Biochemist: The site centres on a proline, in a loop just past a helix, on a Dabb family protein from an unclassified Oceanispirochaeta. The binder is a nanobody, numbered sequentially.

The target, possibly one domain of the protein: MVRHIVLFSFNYPLDSNEVQELNSNFDKLPSLIPEVVKYAAGSNMSPENLEKGYQMCYVLDFKDAKDRDTYLVHPHHKAFVESAKPVLKDVLVFDFVPGEV

The starting binder: DVQLVESGGGVVQPGGSLRLSCVASGYTLSDLAIGWYRQAPGKEREKVAHINIEGKITYADSAKGRFTISRDESKNTVYLQMNSLRPEDTAAYYCRAVRAEGGRIYWGQGTLVTVSS

Computed backbone of the complex, before any changes:
Amino acid sequence: MVRHIVLFSFNYPLDSNEVQELNSNFDKLPSLIPEVVKYAAGSNMSPENLEKGYQMCYVLDFKDAKDRDTYLVHPHHKAFVESAKPVLKDVLVFDFVPGEV
Amino acid sequence: DVQLVESGGGVVQPGGSLRLSCVASGYTLSDLAIGWYRQAPGKEREKVAHINIEGKITYADSAKGRFTISRDESKNTVYLQMNSLRPEDTAAYYCRAVRAEGGRIYWGQGTLVTVSS
């Protein structure tokens, strides 16, 4: 299993129409791309002030790296990326296999 | 929310056929991406056949030419017709649905398919 973690920092407030639309579009990807086995998203609620400006987290699980790669090049993912670019200030991506160090 | 109930599993000989059914409730099929996944003992759950929210059908390579996914919106039901079954098709078969909004993924409890002589 491959876990794909995405953190976003935005050019707009979290409650803006721009961010709400971006989040809505991200939430549609599991219904468009069947390789997404698990999906969770949420805004930061940590009290430690260590988020470094990142405001939203998305966690996606894939069967393997091949399915993760299929997702990354999928036309719907590419369309999402293009629509997200003007809204995004910064992106952090971290992929790992749970239980492997 | 969405509830999914699978049926139609059983024991068949190699070369046999089975038809699986998944009845959805709580949501109309036209508002769901829905499909079939399977899990053999000691393996990860994998896609078998899927209809995405745009109506695009995809199959795993192992299923192409042998399995057919279809749906009947009047019964809120998705089917998997499985032909030319092989011992390696032995698995628990799960119905999976995803709403267009919210990204939430729903699973049924599964139906067991055993292919053995």
């Amino acid at each position: 299993m491959v876990r794909h973690i995405v953190l976003f920092s935005f050019n707009y407030p979290l409650d803006s129409n721009e961010v709400q639309e971006l989040n809505s579009n991200f939430d549609k990807l599991p219904s468009l791309i069947p390789e997404v086995v698990k999906y969770a998203a949420g805004s930061n609620m940590s009290p430690e002030n260590l988020e470094k400006g990142y405001q939203m987290c998305y966690v996606l699980d894939f069967k393997d790296a091949k399915d993760r790669d299929t997702y990354l090049v999928h036309p719907h993912h590419k369309a999402f990326v293009e629509s997200a670019k003007p809204v995004l200030k910064d992106v952090l991506v971290f992929d790992f296999v749970p239980g492997e160090v | 929310d969405v509830q999914l109930v699978e049926s139609g599993g059983g024991v068949v000989q190699p070369g046999g056929s089975l038809r699986l059914s998944c009845v959805a409730s709580g949501y109309t099929l036209s508002d769901l991406a829905i499909g079939w996944y399977r899990q053999a003992p000691g393996k990860e759950r994998e896609k078998v056949a899927h209809i995405n929210i745009e109506g695009k059908i995809t199959y795993a390579d192992s299923a192409k030419g042998r399995f057919t996914i279809s749906r009947d919106e009047s019964k809120n039901t998705v089917y998997l017709q499985m032909n030319s079954l092989r011992p390696e098709d032995t698995a628990a078969y799960y119905c999976r649905a995803v709403r267009a909004e919210g990204g939430r993924i729903y699973w049924g409890q599964g139906t067991l398919v055993t292919v053995s002589s």

How do they meet?

Structural biologist: That proline, the target's P34, lies against the binder's K47 and H50. CDR2 covers the target's helical S31 and L32, while CDR3 reaches from the same helix to the strand carrying K38. Every structure and binding outcome here is computed, not measured. Each mutant is compared with the parent, the best design so far.

Biochemist: Would N52T with I53V likely compromise the binder's hold?

Structural biologist: Yes, the predicted loss is large. In CDR2, N52 hydrogen-bonds to the backbone of target L32, and I53 rests against S31 and L32. The mutant cannot be placed reliably. Both replacements are short and beta-branched, so lost reach is plausible.

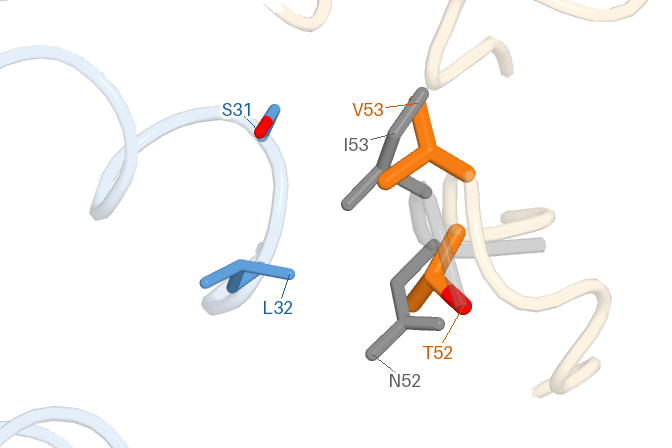
N52T and I53V near target S31 and L32, with old side chains gray, new ones orange and target residues blue. These views use one predicted model apiece and draw its polar contacts as dashes; the description keeps to bonds found in a majority of the models.

Biochemist: What is the expected effect of A33K with T58S?

Structural biologist: Binding is expected to fall sharply, and no dependable pose emerges. A33 in CDR1 sits against target S31, where a long, charged lysine may not fit. T58 in CDR2 only grazes target P34, though its mutation could contribute.

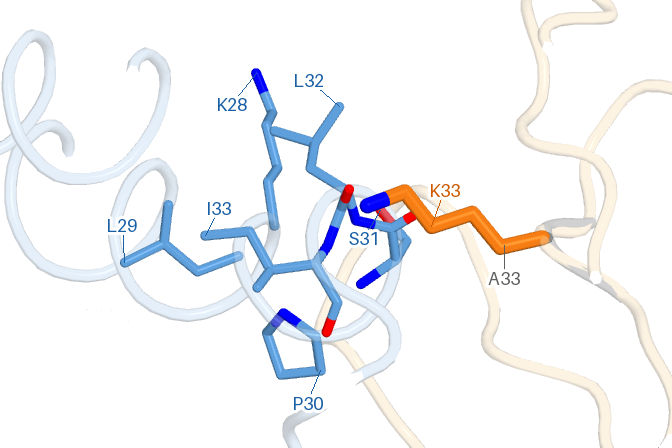
A33K overlaid on the parent's pose, beside target P30, S31 and L32.

Biochemist: Is the A33S, R96I mutant predicted to bind more strongly?

Structural biologist: No, it appears far weaker, with an uncertain placement. R96 in CDR3 donates a hydrogen bond to the backbone of target V36, which isoleucine's side chain cannot do. Serine also adds a hydroxyl where A33 meets target S31.

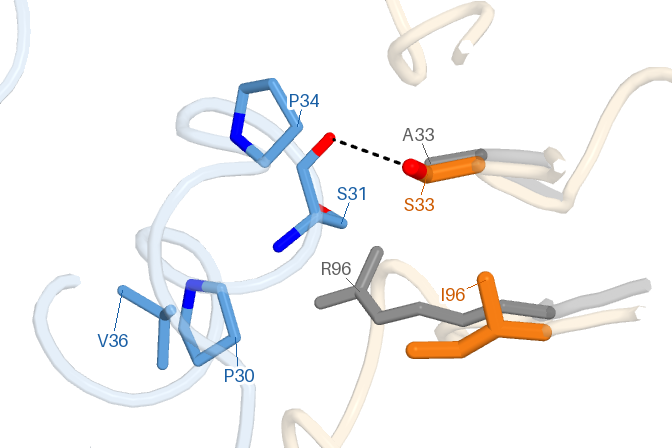
R96I and A33S near target P30, S31, P34 and V36.

Biochemist: Is V98F with G102R a gain-of-affinity pair?

Structural biologist: No, predicted affinity drops steeply, and the complex is no longer well defined. In CDR3, V98 nestles against target P30 and S31, while G102 just brushes D27 and Y39. An aromatic ring might crowd the helix, but the two mutations aren't separated.

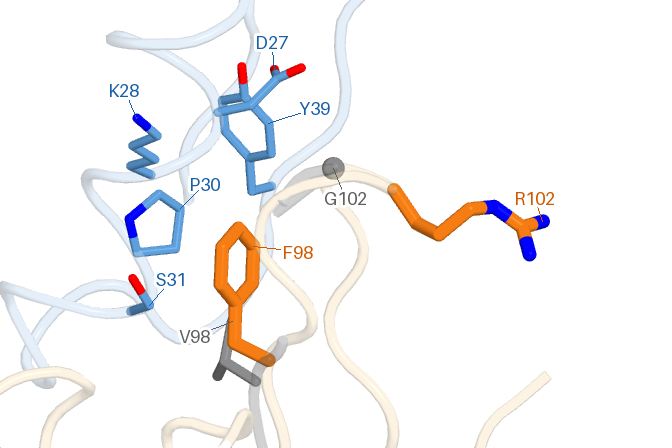
V98F and G102R near target D27, P30, S31 and Y39.

Biochemist: Does the I53M, V98P mutant lose affinity?

Structural biologist: Yes, a great deal in the prediction, and it finds no convincing pose. Both original residues touch target S31, I53 through a backbone-to-backbone hydrogen bond as well. Methionine is more flexible and proline constrains the chain, so either could disturb that fit.

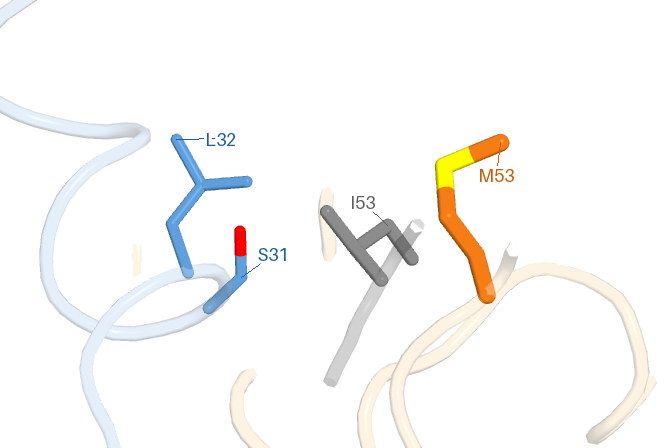
I53M overlaid on the parent's pose, beside target S31 and L32.

Biochemist: Would N52W with E54G weaken the hold?

Structural biologist: Likely yes, severely. Both CDR2 residues touch target L32; N52 bonds to its backbone and E54 to target H76. The mutant's position is unresolved, but tryptophan is far bulkier than asparagine, and glycine has no side chain to offer the histidine.

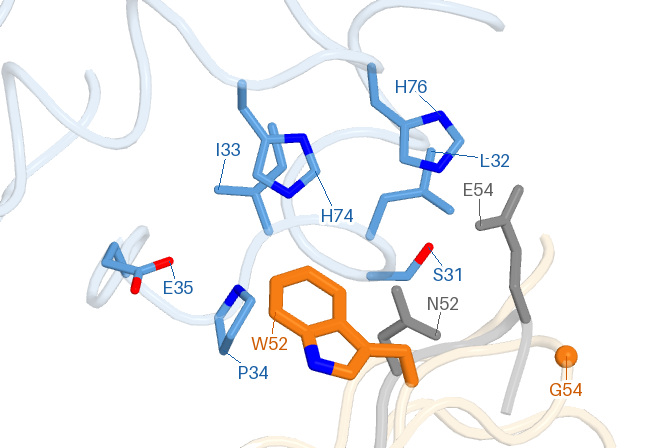
N52W and E54G overlaid on the parent's pose, near target L32, P34 and H76.

Biochemist: What should A100M with I105Q do to binding?

Structural biologist: It is expected to diminish it greatly, leaving no trustworthy pose. In CDR3, A100 skims target K28 and S31, and I105 lies against K38. A lysine's stem is hydrocarbon, which may suit isoleucine better than polar glutamine.

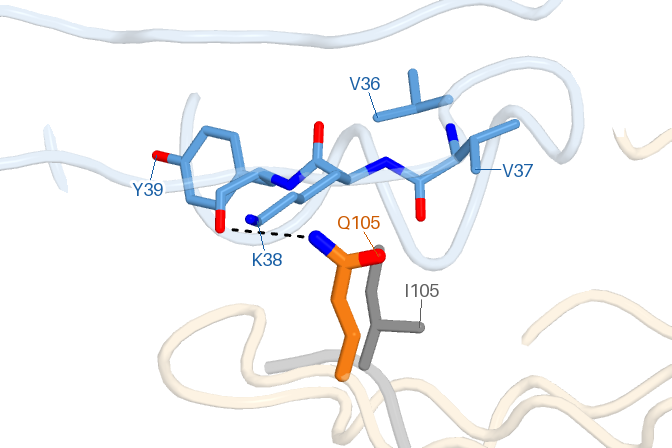
I105Q beside target V36, V37, K38 and Y39.

Biochemist: Is A100D with G103S predicted to bind more tightly?

Structural biologist: No, much more weakly, with no settled arrangement. G103 in CDR3 makes a backbone-to-backbone hydrogen bond with target D27, possibly using a conformation that favors glycine. Aspartate at 100 could also bring negative charge toward D27.

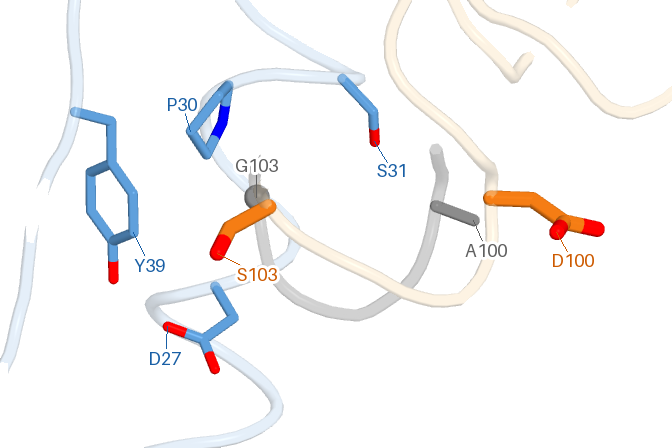
G103S and A100D near target D27, P30, S31 and Y39.

Biochemist: Does S30R with T58D gain affinity?

Structural biologist: Yes, predicted affinity improves, and this becomes the parent. Position 30 in CDR1 has no lasting target contact before or after. T58 grazed target P34, whereas D58 sits near target E35, like charge against like. These contacts don't explain the gain.

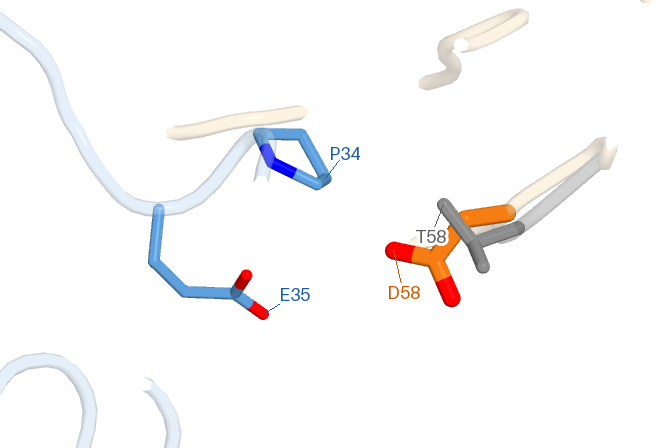
T58D near target P34 and E35.

Biochemist: Is affinity lost with A100Q and G103N?

Structural biologist: Yes, it is predicted to fall, so the parent stays. Q100 gives up alanine's light touch on target K28 and S31. N103 hydrogen-bonds to target D27 and lies against D27 and Y39, but glycine's backbone-to-backbone bond is gone. Added side-chain contact may be a poor substitute for it.

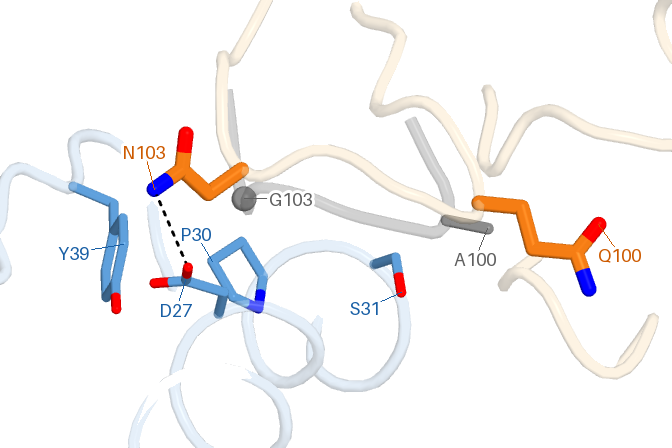
G103N and A100Q near target D27, P30, S31 and Y39.

Biochemist: Would I34V with R96K loosen the hold?

Structural biologist: Unlikely; it would probably tighten, and both mutations carry forward. The binder's position 34, in CDR1, stays out of steady contact. In the parent, R96 bonds to the backbone of target P30 and V36; K96 bonds to P34 and V36 instead. The binder's I105 also gains contact with V36, and its W107 with target V37. The more compact lysine may let the strand settle closer, though I34V could share the credit.

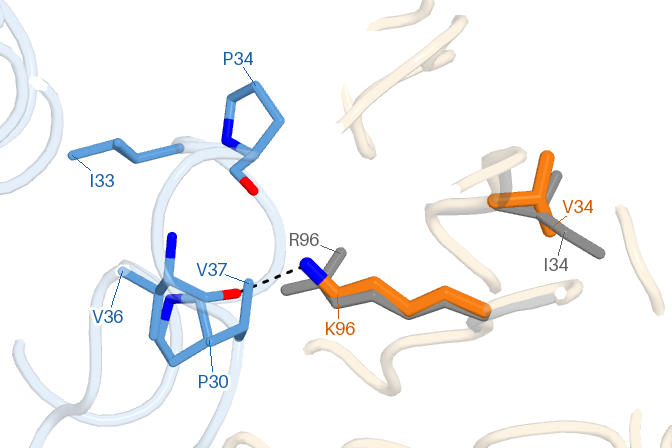
R96K and I34V near target P30, P34, V36 and V37.

Biochemist: What do you expect from A33G with I105F?

Structural biologist: Greatly diminished predicted binding, without a reliable pose. Glycine removes the methyl group that meets target S31. I105 now fits among target P30, V36, V37 and K38, and a rigid ring may be the wrong shape there despite being hydrophobic.

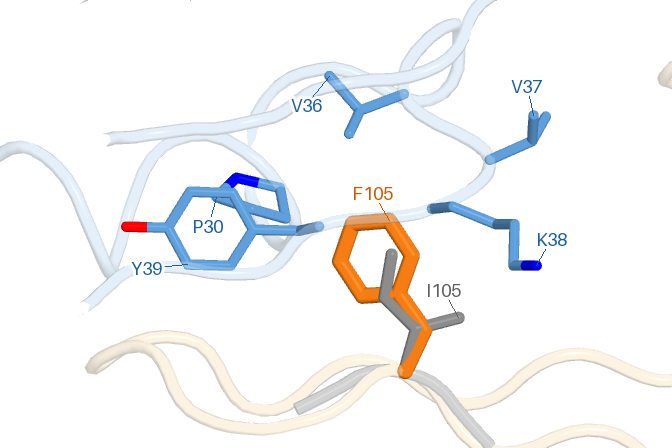
I105F overlaid on the parent's pose, among target P30, V36, V37 and K38.

Biochemist: Is the K96R, R104G mutant predicted to bind more strongly?

Structural biologist: No, it appears much weaker and cannot be confidently positioned. It replaces the lysine that bonds to target P34 and V36, but earlier parents docked with arginine there. R104 has no steady target contact, so glycine may act by loosening CDR3 itself.

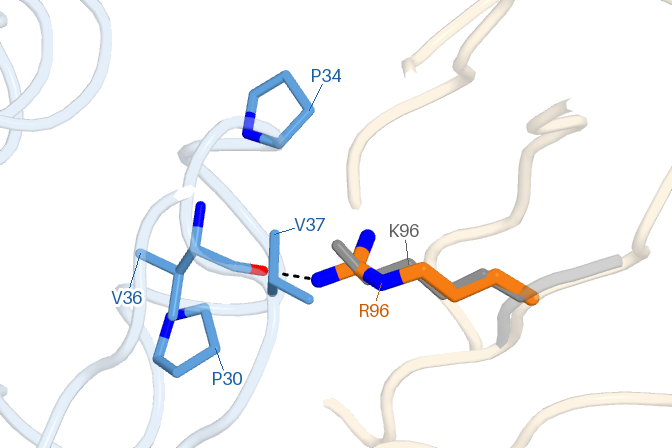
K96R near target P30, P34, V36 and V37.

Biochemist: Do A100P and G102R raise affinity?

Structural biologist: Yes, modelled affinity improves, making this the parent. The contacts don't show why: position 100 still skims target D27, K28 and S31, and 102 brushes D27 and Y39. Proline may stiffen CDR3, and arginine may complement D27's charge. G102R's acceptance here casts more suspicion on its earlier partner, V98F.

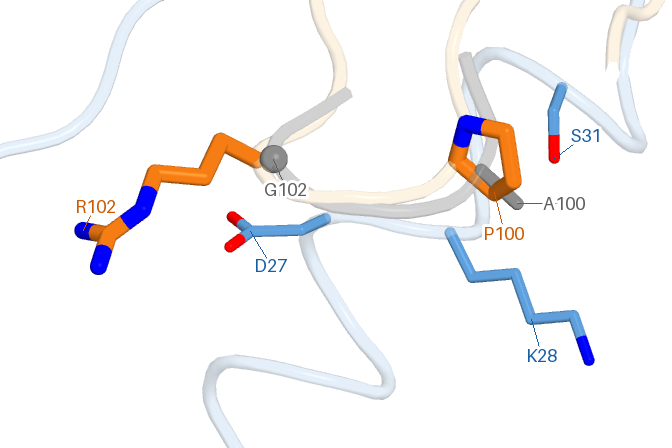
A100P and G102R near target D27, K28 and S31.

Biochemist: Does P100L with R102Q lose affinity?

Structural biologist: Yes, heavily, by prediction. L100 makes fuller contact with target K28 than proline does, and Q102 keeps the faint contact with D27 and Y39. The cost may lie in losing proline's rigidity, arginine's charge or both.

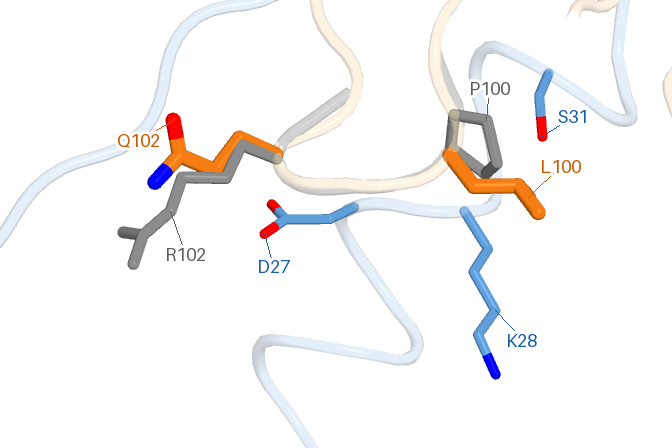
P100L and R102Q near target D27, K28 and S31.

Biochemist: Would I53F with E54Q compromise the hold?

Structural biologist: Very likely, and badly; the pose becomes uncertain. Phenylalanine may crowd target S31 and L32, where I53 sits. Glutamine could still hydrogen-bond to target H76, but lacks E54's charge.

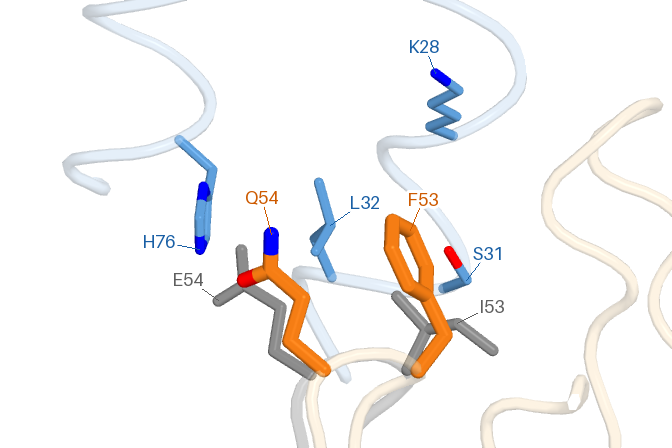
I53F and E54Q near target K28, S31, L32 and H76.

Biochemist: What is the expected effect of I53F with D58Y?

Structural biologist: Another large predicted loss, with no credible placement. Tyrosine removes the like charge near target E35, yet the pair fares poorly. I53F is common to this mutant and the previous one, suggesting that the ring suits the helix badly, though it never appears alone.

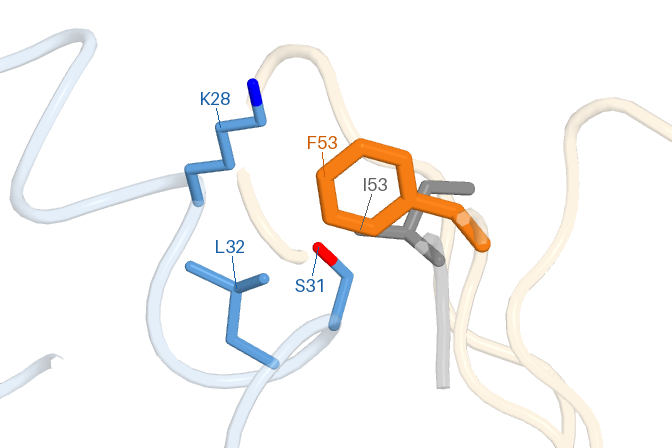
I53F overlaid on the parent's pose, near target K28, S31 and L32.

Biochemist: Is R102Q with I105V predicted to bind more strongly?

Structural biologist: No, it appears weaker. Q102 brushes target D27 and Y39 as arginine does. I105 lies snugly against target P30, V36, V37 and K38, while the shorter valine only grazes V37, K38 and Y39. Poorer filling is a plausible cause, alongside the lost charge.

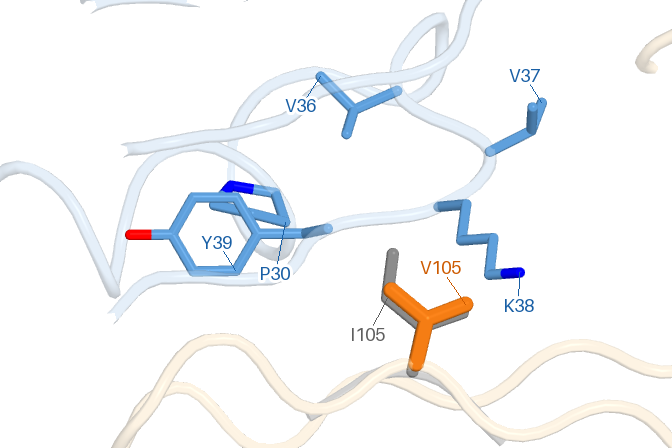
I105V among target P30, V36, V37, K38 and Y39.

Biochemist: Is K96E with V98S a gain-of-affinity pair?

Structural biologist: No, predicted affinity falls a long way, and no firm pose remains. Glutamate cannot replace lysine as a donor to the backbone carbonyls of target P34 and V36, and may repel them. Serine also gives up valine's nonpolar surface against target P30 and S31.

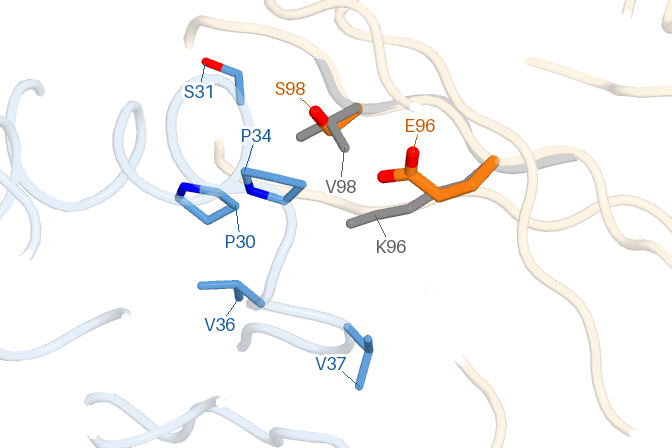
K96E and V98S overlaid on the parent's pose, near target P30, S31, P34 and V36.

Biochemist: Which design comes out best overall?

Structural biologist: The one carrying S30R, I34V, T58D, R96K, A100P and G102R. Its modelled interface is confident, and it is predicted to bind far better than the start.

Its sequence: DVQLVESGGGVVQPGGSLRLSCVASGYTLRDLAVGWYRQAPGKEREKVAHINIEGKIDYADSAKGRFTISRDESKNTVYLQMNSLRPEDTAAYYCKAVRPERGRIYWGQGTLVTVSS

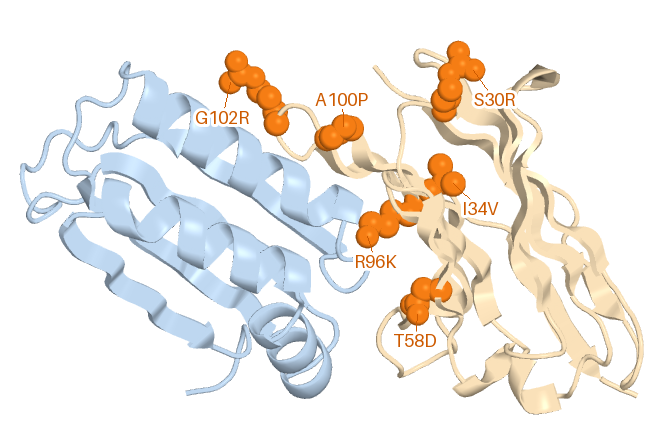
The final complex, with the target pale blue, the binder pale orange and side chains that differ from the start as orange spheres.

Biochemist: So what does this target want from a binder?

Structural biologist: The predictions favor partners for its exposed backbone, with closely fitted side chains around them. Mutations came in pairs, so individual preferences are inferences.

The target's helix is served by a small A33, by N52 and I53 bonding to the backbone of L32 and S31, and by a compact, nonpolar V98. The binder's E54 bonds to target H76, and G103 meets the backbone of target D27.

The target's loop favors a positive donor at binder position 96, with lysine in the best design. On the adjoining strand, I105 supplies a branched hydrophobic side chain and W107 meets target V37. The binder's framework matters to the modelled interface too: Y37 bonds to the backbone of target P34, K47 pairs with target E35, and E44 and E46 lie against target K63. At the rim, the predictions favor P100 with R102.

They argue against aromatic rings at binder positions 52, 53, 98 and 105, against shrinking I105 or making it polar, against a nonpolar or acidic residue at 96, and against replacing A33 or G103.